The target was a RusA family crossover junction endodeoxyribonuclease from the Terrabacteria group: MTGSRQAEAPPLVLSFELPLPPGVNHQYVTIGRRRVLSKPAQAFKRDVVKLIERSRGNGSLPPSSVARMGASLLGVYLTFFFETPRRRDLDGGLKIALDSLASALDFDDRNVVDLHLTKRIDPLRPRLEVQIETIHDWQFDRSYVYLGHDAGPSPEPDRATESGTDQEFTAQS
The starting binder was this nanobody, numbered, like the target, sequentially along the chain shown: QVQLVESGGGLVQAEGSLRLSCLVSGDIFSLAIMGWYRQAPGKQREFVARINPAGRTYYADSVRGRFTISKDNSKKTLYLQMGSLQPEDTAVYYCRLDYGREYWGQGTQVTVSS

In silico complex, binder last:
């Protein structure tokens, strides 16, 4: 337990504010026989892209930082500030938020090894606060599972299981 | 809005100790990733230590074993306990907070004399 802690190059931390994503029931609509992204969901994805492009253009997000993020294990912290005290599912916007961030920042969401969600209420300024950090001292043991529903335990999460693994459940113990 | 105020710097003899504090205004303290950076004259600002909302800490190799980052959510204060100080630790130390955007304090001078 007292093994040396690996300290590496300076950590990368990104933080920014996004609008709230639409709730699960408002992310997709049915047109004919297909489910497609709703207009609010499309708008959210565009807003994420615009914010990230602004950060690249103003120097807040250098190309080297984007490359480091894509090569690193990641911790992601999402705080949803809803506008009303009415109960909302905390994880309802999770998938669209992560997919949008991964696409805009060019990282593999399989490299997210630490994910925190927090629910808050702010009637004056509803929003999604995001922090993403690189994680350098991640250690696996055989009882540690953080990635994907269709992936078994992985000794190296930065290479999250590719599609095609045929095991739907982890080995039963 | 969010403001960061560092304190605790000063002049100290080699092998001495100092504790830096960073007082944070606002309700976001417990949700933020926080850390310490330093900048010596003529050098680039460098990472010292980081603590995330889960309490996980990271240190630069140059300070590992000598410095300890911690925080007190009730006081909204981030700390850096610096021990076994050496002249090469002389720098302006900056508190950094990441929540929605990055925030920086004004810095506090630490000078280590032989």
């Amino acid at each position: 337990m007292t093994g040396s802690r690996q300290a590496e190059a300076p950590p990368l931390v990104l933080s920014f504010e996004l609008p709230l994503p639409p709730g699960v029931n408002h992310q997709y609509v049915t047109i004919g026989r297909r489910r497609v992204l709703s207009k609010p969901a499309q708008a959210f994805k565009r807003d994420v892209v615009k914010l990230i492009e602004r950060s690249r253009g103003n120097g807040s997000l250098p190309p080297s930082s984007v490359a480091r993020m894509g090569a690193s294990l990641l911790g992601v912290y999402l705080t949803f500030f809803f506008e009303t005290p009415r109960r909302r599912d905390l994880d309802g916007g999770l998938k669209i938020a992560l997919d949008s961030l991964a696409s805009a920042l060019d990282f593999d969401d399989r490299n997210v090894v630490d994910l925190h969600l927090t629910k808050r209420i702010d009637p004056l300024r509803p929003r999604l606060e995001v922090q993403i950090e690189t994680i350098h001292d991640w250690q696996f043991d055989r009882s540690y599972v953080y990635l994907g529903h269709d992936a078994g335990p992985s000794p190296e999460p930065d290479r999250a299981t590719e599609s095609g693994t045929d095991q739907e459940f982890t080995a039963q113990s | 809005q969010v403001q960061l105020v560092e304190s605790g710097g000063g002049l100290v003899q080699a092998e001495g100790s100092l504790r830096l504090s960073c007082l944070v205004s606002g309700d976001i303290f417990s949700l933020a990733i926080m850390g310490w950076y330093r900048q010596a004259p003529g050098k680039q600002r460098e990472f010292v230590a980081r603590i995330n909302p889960a309490g996980r800490t990271y240190y630069a190799d140059s300070v590992r074993g000598r410095f300890t980052i911690s925080k007190d959510n009730s006081k909204k204060t981030l700390y850096l306990q610096m021990g076994s100080l050496q002249p090469e630790d002389t720098a302006v130390y900056y508190c950094r907070l990441d929540y929605g955007r990055e925030y920086w304090g004004q810095g506090t001078q630490v000078t280590v004399s032989s």

All the structures, and every verdict on binding, came from computation; nothing was tested at the bench.

The first round combined N52Y in CDR2 with D98I in CDR3 of the binder. In the starting model, Asn52 hydrogen-bonded to the target's Tyr77 and Glu133 and also lay against Tyr77, while Asp98 rested on Val13. Predicted affinity decreased greatly, so the starting design remained the baseline. The model gave no dependable placement for either new side chain, so new contacts cannot be described. A likely reason is that Tyr was too bulky for a spot where the smaller, polar Asn had been well accommodated, though the pair was never separated.

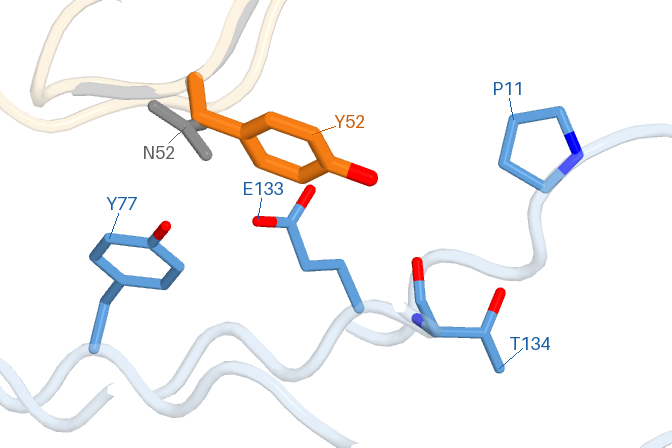
N52Y laid onto the earlier pose, with the old side chain in gray, the new one in orange and the target's Pro11, Tyr77, Glu133 and Thr134 in blue. Only one of the repeated predictions is pictured each time, with dashes for its possible hydrogen bonds; the description keeps to bonds found in a majority of the models.

The next round carried four mutations: R50Y, P53L and A54S in CDR2, and R101L in CDR3. Arg50 formed a salt bridge with the target's Glu133, hydrogen-bonded to the backbone of Thr134, and packed against Pro11, Val13 and Glu133. Pro53 sat on Tyr77, Ala54 grazed His116, and Arg101 grazed Ser15. The set was disfavored by the calculation, and the baseline stood. No trustworthy pose emerged. Replacing Arg50 removed a positive charge that had faced Glu133, which may have contributed, but four changes at once leave the blame unassigned.

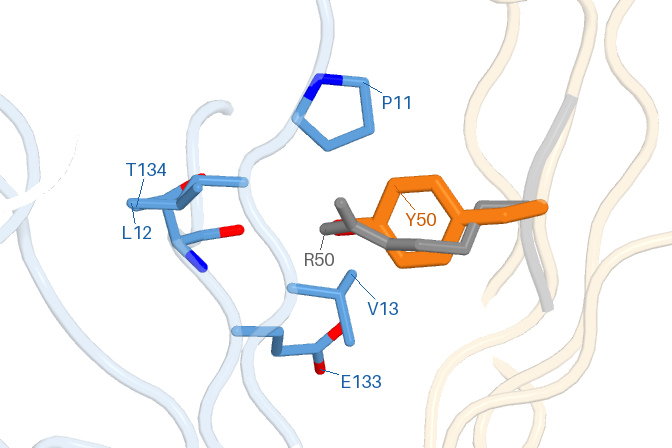
R50Y laid onto the earlier pose, near the target's Pro11, Leu12, Val13, Glu133 and Thr134.

I33L in CDR1 and G100Y in CDR3 came next. Ile33 was a greasy contact for the target's Val13, Tyr77, Gln131 and Glu133. Gly100, having no side chain, took part through its backbone, which hydrogen-bonded to the backbone of Phe16. Predicted affinity fell, and the baseline was kept. The variant had no reliably modelled interface, so it is unclear whether the larger Tyr, the reshaped Ile33 position, or both were at fault.

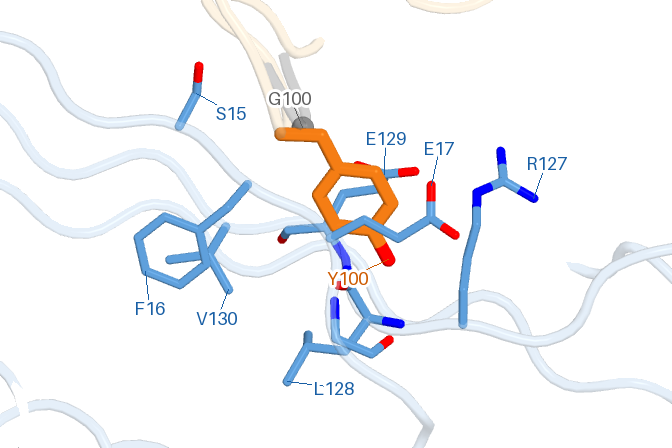
G100Y laid onto the earlier pose, with the target strands around Ser15 to Leu18 and Arg127 to Val130.

Two lysines were then introduced together, I33K in CDR1 and R50K in CDR2. Ile33 still packed on the target's Val13, Tyr77, Gln131 and Glu133, and Arg50 still paired with Glu133 beside Pro11 and Val13. The double mutant was strongly disfavored by the calculation, leaving the baseline unchanged. Neither lysine could be placed with confidence. R50K preserved the positive charge, so the more probable problem was a charged side chain replacing the nonpolar Ile33, although R50K was not tested alone.

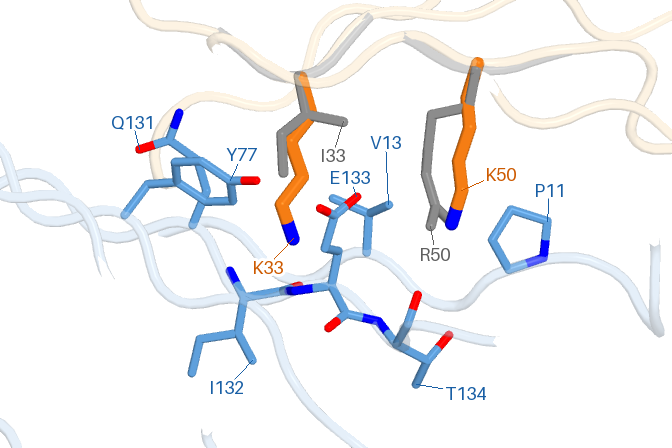
I33K and R50K laid onto the earlier pose, with the target's Pro11, Val13, Tyr77, Gln131, Ile132, Glu133 and Thr134.

Another round joined S30L and L31D in CDR1 to R101I in CDR3. Ser30 just reached the target's Arg120; Leu31 packed on Thr118, and its backbone hydrogen-bonded to Gln131; Arg101 made a marginal contact with Ser15. Predicted affinity was lower than the baseline's, which therefore carried on. The new contacts could not be modelled with any certainty. Exchanging nonpolar Leu31 for a charged Asp probably cost packing, even with the positively charged Arg120 nearby, but the other two mutations may share responsibility.

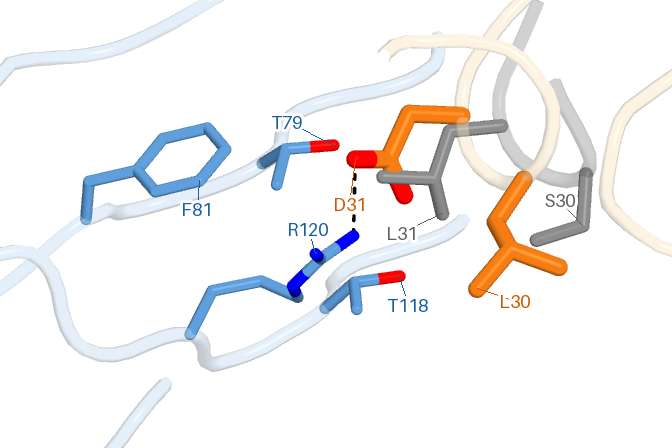
S30L and L31D, with the target's Thr79, Phe81, Thr118 and Arg120.

Four mutations followed: I33V in CDR1, R50L and Y58L in CDR2, and R96G in CDR3. Ile33 and Arg50 had the roles already described, the first as a nonpolar contact and the second as the partner of the target's Glu133. Tyr58 lay against Asp137, and Arg96 touched Val13 only lightly. Predicted affinity dropped sharply, and none of the four was carried forward. The pose was again unreliable. R50L took away the charge opposite Glu133, a plausible part of the loss, while the effect of the gentler I33V cannot be isolated.

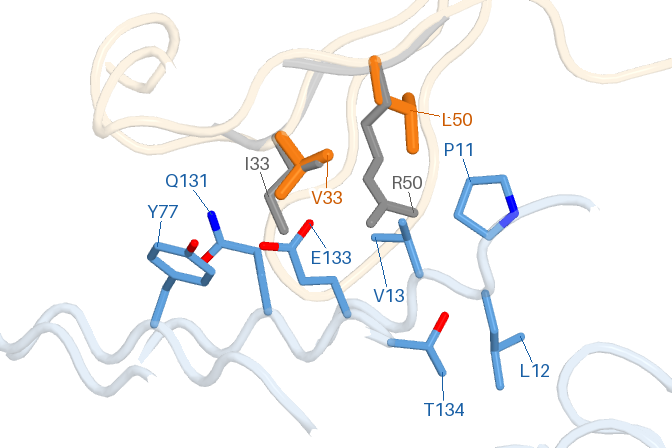
I33V and R50L laid onto the earlier pose, beside the target's Pro11, Leu12, Val13, Tyr77, Gln131, Glu133 and Thr134.

A round at the far end of CDR2 paired T57Q with Y58K. Thr57 was at the fringe of the interface, only just meeting the target's Asp137, and Tyr58 packed on the same residue. The calculation put this pair far below the baseline, which stayed in place. Since a Lys near a negatively charged Asp might be expected to help, charge alone does not account for the result. With no dependable pose, the contacts offer no explanation.

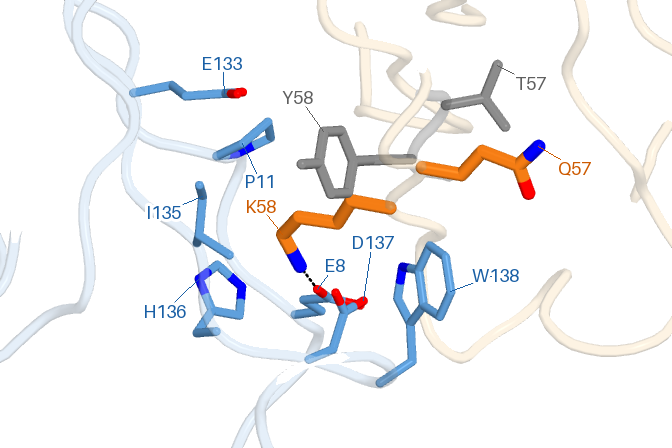
T57Q and Y58K, with the target's Glu8, Pro11, Glu133, Ile135, His136, Asp137 and Trp138.

The following round made four changes: A54S and Y58S in CDR2, and G100F and E102S in CDR3. Ala54 had only brushed the target's His116, Tyr58 had packed on Asp137, Gly100 had used its backbone to hydrogen-bond with Phe16, and Glu102 had no steady contact. Predicted affinity rose by a large margin, and all four mutations entered the new baseline. Phe100 now packed on Ser15, Phe16, Glu17 and Glu129, with its backbone hydrogen-bonded to Ser15. Ser54 hydrogen-bonded to Asp114 and packed on His116, whereas Ser58 kept only a faint contact with Asp137. Elsewhere, Leu31 gained Thr79, Asn52 gained a hydrogen bond to Asp114, and Arg56 gained a salt bridge with Asp137; Phe47 lost Pro11, Asp98 lost Val13, and Arg50 lost its bond to Thr134. The large aromatic Phe probably helped by adding contact area where Gly had no side chain, but the gain belongs to the group.

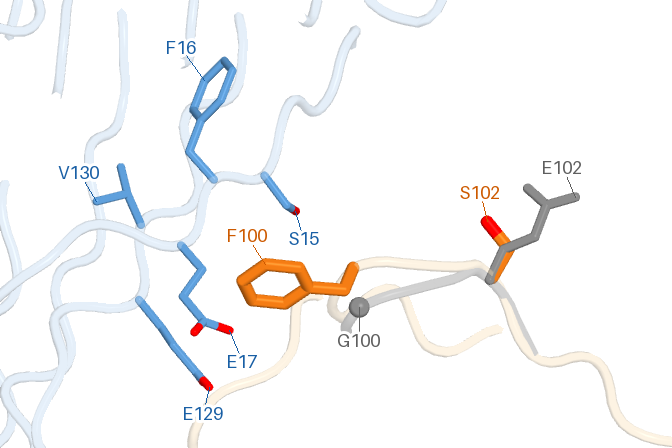
G100F and E102S, with the old binder laid onto the new pose and the target's Ser15, Phe16, Glu17, Glu129 and Val130.

Both newly changed contact positions were then revisited, with S54N in CDR2 and F100Q in CDR3. Ser54 bonded to the target's Asp114 and packed on His116, and Phe100 covered Ser15, Phe16, Glu17 and Glu129. Predicted affinity was lower, and the baseline kept Ser54 and Phe100. Asn54 retained the earlier contacts and added a hydrogen bond to His116. Gln100 packed only on Glu129, though its side chain hydrogen-bonded to the backbone of Val130 and its own backbone to Gln131. A polar side chain probably could not replace the packing of the aromatic ring, and the extra hydrogen bonds did not offset the loss in the prediction.

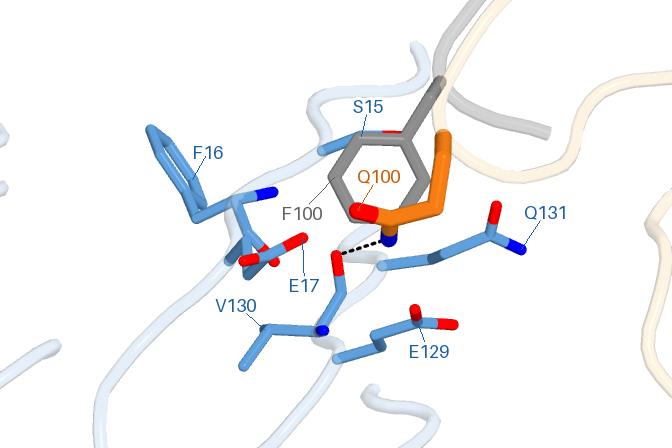
F100Q, with the target's Ser15, Phe16, Glu17, Glu129, Val130 and Gln131.

L31Y and I33M in CDR1, P53A in CDR2 and F100L in CDR3 formed the next set. Leu31 packed on the target's Thr79, Thr118 and Arg120, and its backbone bonded to Gln131. Ile33 lay on Val13, Tyr77 and Glu133, Pro53 on Tyr77, and Phe100 on its patch from Ser15 to Glu17 and on Glu129. The calculation strongly disfavored the combination, so the baseline was retained. No new contact could be assigned confidently. All four sites had been making nonpolar contacts, and changing them together may have disrupted packing broadly; no single culprit can be named.

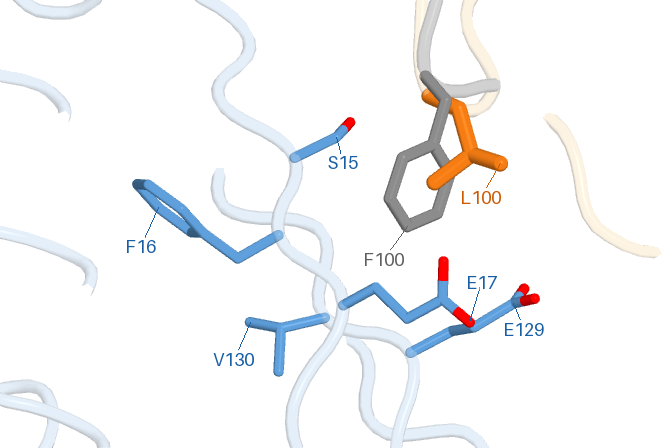
F100L, with the target's Ser15, Phe16, Glu17, Glu129 and Val130.

N52S in CDR2 was tested with R101S in CDR3. Asn52 packed on the target's Tyr77 and hydrogen-bonded to Tyr77, Asp114 and Glu133; Arg101 no longer had a steady contact. Predicted affinity increased, and both serines joined the baseline. Ser52 still packed on Tyr77 and hydrogen-bonded to Asp114, but the bonds to Tyr77 and Glu133 were gone, as was the salt bridge between Arg56 and Asp137. Ser101 made no steady contact either. With fewer contacts in the model than before, the interface does not explain the improvement.

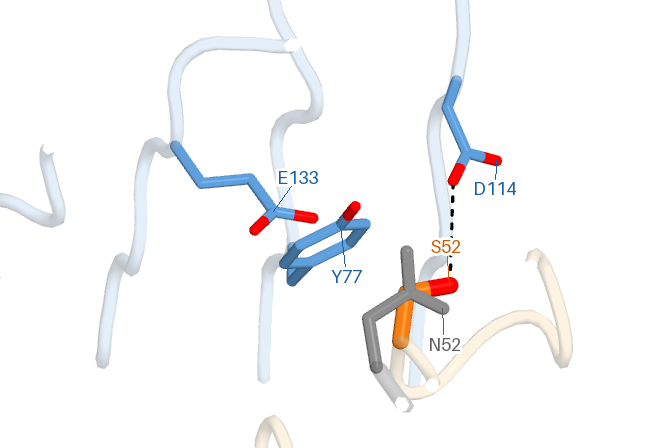
N52S, with the target's Tyr77, Asp114 and Glu133.

Four more positions changed in the next round: L31D in CDR1, R50K and R56T in CDR2, and D98N in CDR3. Leu31 packed on the target's Thr79, Thr118 and Arg120. Arg50 lay on Pro11 and formed a salt bridge with Glu133. Arg56 paired with both Asp114 and Glu133, hydrogen-bonded to Tyr77, and packed on Ile135 and Trp138; Asp98 skimmed Gln131. Predicted affinity fell steeply, and the baseline was unaltered. The variant's contacts were too uncertain to read. R56T removed a positive charge from beside two acidic residues, a likely contributor among the four.

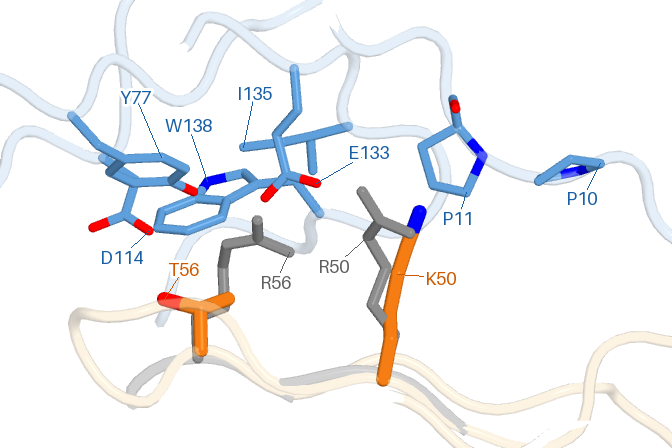
R50K and R56T laid onto the earlier pose, with the target's Pro10, Pro11, Tyr77, Asp114, Glu133, Ile135 and Trp138.

Y59S in CDR2 and Y99L in CDR3 each replaced a tyrosine. Tyr59 only skirted the target's Asp137, but Tyr99 hydrogen-bonded to Glu129 and packed on Glu129 and Gln131. The pair was predicted to bind far more weakly than the baseline, which was left as it was. No secure pose was found. Leu can pack, but its side chain cannot hydrogen-bond as Tyr does, so Y99L is the likelier source of the loss, though it was not isolated.

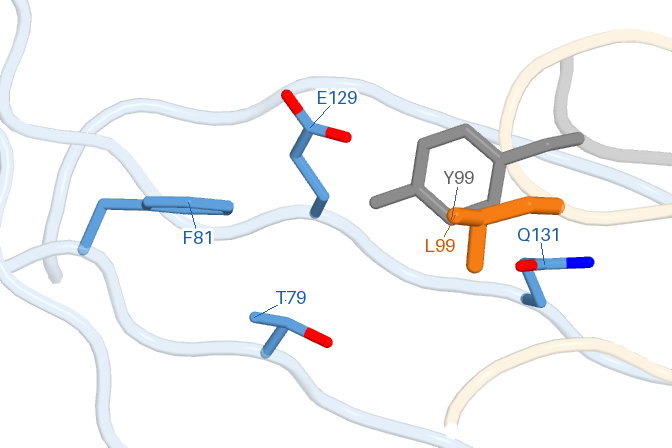
Y99L, with the target's Thr79, Phe81, Glu129 and Gln131.

I33T in CDR1 was combined with R50M and R56M in CDR2. Ile33 packed on the target's Val13, Tyr77 and Glu133, while the two arginines made their salt bridges, Arg50 with Glu133 and Arg56 with Asp114 and Glu133. The result was a large decrease in predicted affinity, and the baseline survived intact. This time the model did show an interface, but the binder had shifted. Thr33 barely met Val13, Met50 kept only Pro11, and Met56 packed on Pro11, Ile135, His136 and Asp137. Asp27 gained a salt bridge with Arg120 and Ser52 a hydrogen bond to Glu133 along with packing on Pro11, but Leu31 lost Thr79 and Thr118. Losing two positive charges near acidic residues probably outweighed these gains.

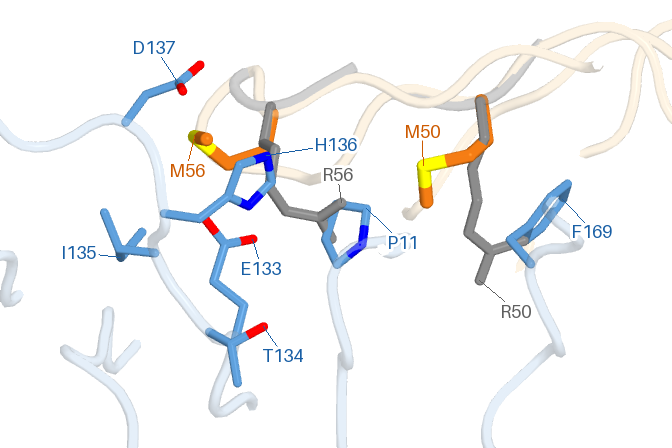
R50M and R56M, with the old binder laid onto the new pose and the target's Pro11, Glu133, Thr134, Ile135, His136, Asp137 and Phe169.

The next mutations were L31I and M34L in CDR1 and D98E in CDR3. Leu31 packed on the target's Thr79, Thr118 and Arg120, Met34 had no steady contact, and Asp98 hardly met Gln131. The trio was favored by the calculation, with a clear rise in predicted affinity, and became the baseline. Ile31 kept all three packing partners, and its backbone hydrogen-bonded to Gln131. Leu34 still made no steady contact, while Glu98 packed on Val13. Glu is longer than Asp with the same charge, which may have let it reach Val13; the share owed to each mutation is unknown.

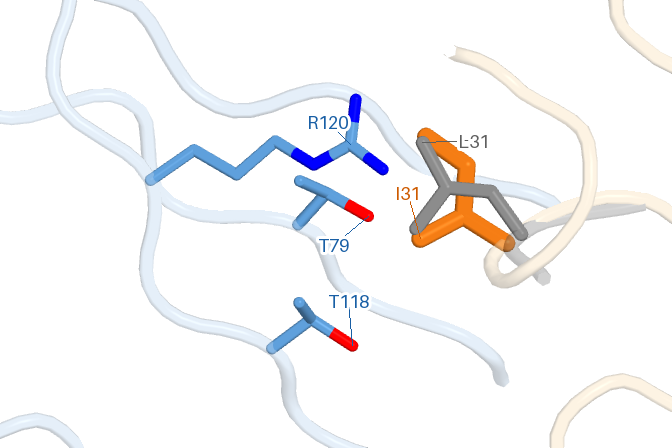
L31I, with the target's Thr79, Thr118 and Arg120.

I28T in CDR1 and F100L in CDR3 were tried together. Ile28 touched the target's Arg120 at its edge, and Phe100 packed on Ser15, Phe16 and Glu129. Predicted affinity decreased, and the baseline held on to Ile28 and Phe100. Thr28 lost its slight contact, and Leu100 packed only on Glu129, although Tyr99 gained a hydrogen bond to Thr79. The smaller, non-aromatic Leu probably covered less of the surface than Phe.

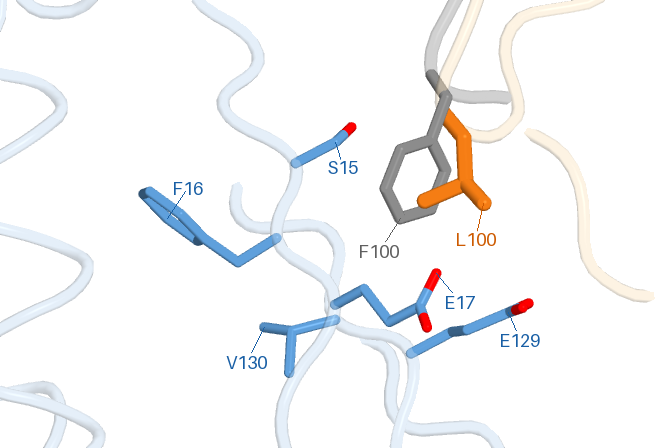
F100L, with the target's Ser15, Phe16, Glu17, Glu129 and Val130.

The last round combined I33M in CDR1 with F100Y in CDR3. Ile33 was packing on the target's Val13, Tyr77 and Glu133, and Phe100 on Ser15, Phe16 and Glu129. Predicted affinity was far lower, and neither mutation was kept. Yet Met33 held its contacts and added Gln131, while Tyr100 kept the packing of Phe and its side chain hydrogen-bonded to the backbone of Phe16. Ser52 also gained a hydrogen bond to Tyr77, and Pro53 lost His116. These contacts do not explain so large a drop.

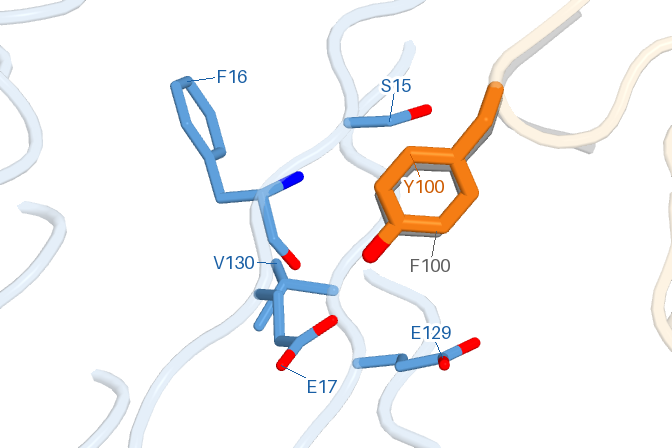
F100Y, with the target's Ser15, Phe16, Glu17, Glu129 and Val130.

The best design by prediction was therefore the one that introduced Ile31, Leu34 and Glu98, on top of Ser52, Ser54, Ser58, Phe100, Ser101 and Ser102; its predicted affinity was far higher than the start's: QVQLVESGGGLVQAEGSLRLSCLVSGDIFSIAILGWYRQAPGKQREFVARISPSGRTSYADSVRGRFTISKDNSKKTLYLQMGSLQPEDTAVYYCRLEYFSSYWGQGTQVTVSS

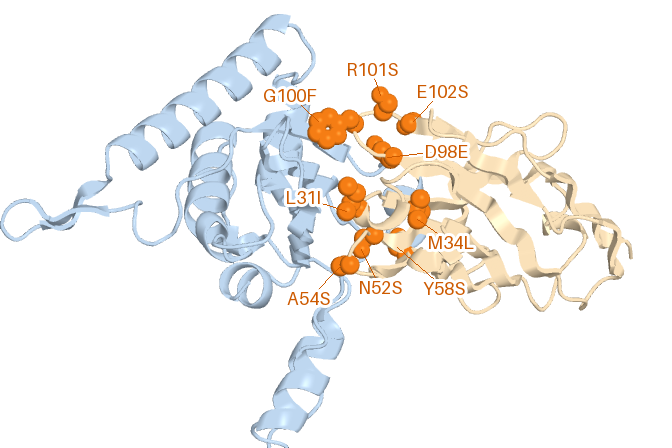
The whole final complex, with the target in pale blue, the binder in pale orange, and the side chains that differ from the start as orange spheres.

For this target, the predictions favor a binder with a nonpolar CDR1, positive charge in CDR2 and an aromatic CDR3 tip. At position 31, Ile or Leu suits the surface of Thr79, Thr118 and Arg120; both rounds with Asp and the one with Tyr fared worse. Ile33 is best left alone, since every round replacing it, whether with Leu, Val, Met, Thr or Lys, lost predicted affinity, always alongside other mutations.

In CDR2, Arg50 faces Glu133, and Arg56 faces Asp114 and Glu133. Every round that replaced either arginine lost, including those with Lys at position 50, so positive charge alone may not suffice there. Small Ser is favored at 52 and 54, near Tyr77, Asp114 and His116, while the rounds with Tyr at 52 or Asn at 54 fell short. Pro53 is worth keeping on Tyr77, as Leu and Ala appeared only in losing sets.

In CDR3, Phe100 is the preferred cover for Ser15, Phe16 and Glu129. Rounds with Leu, Gln or Tyr there did worse, though the Tyr result remains unexplained by its contacts. Tyr99 should probably stay, for its hydrogen bond to Glu129 and its packing. Glu98 suits the edge near Val13, whereas rounds with Ile or Asn at that position lost. The things to avoid are removing the arginines that face the acidic residues, putting charge into the nonpolar CDR1 contacts, and trading the aromatic ring at 100 for a smaller or polar side chain. Because mutations were always made in groups, each of these lessons is a predicted tendency, not an isolated effect.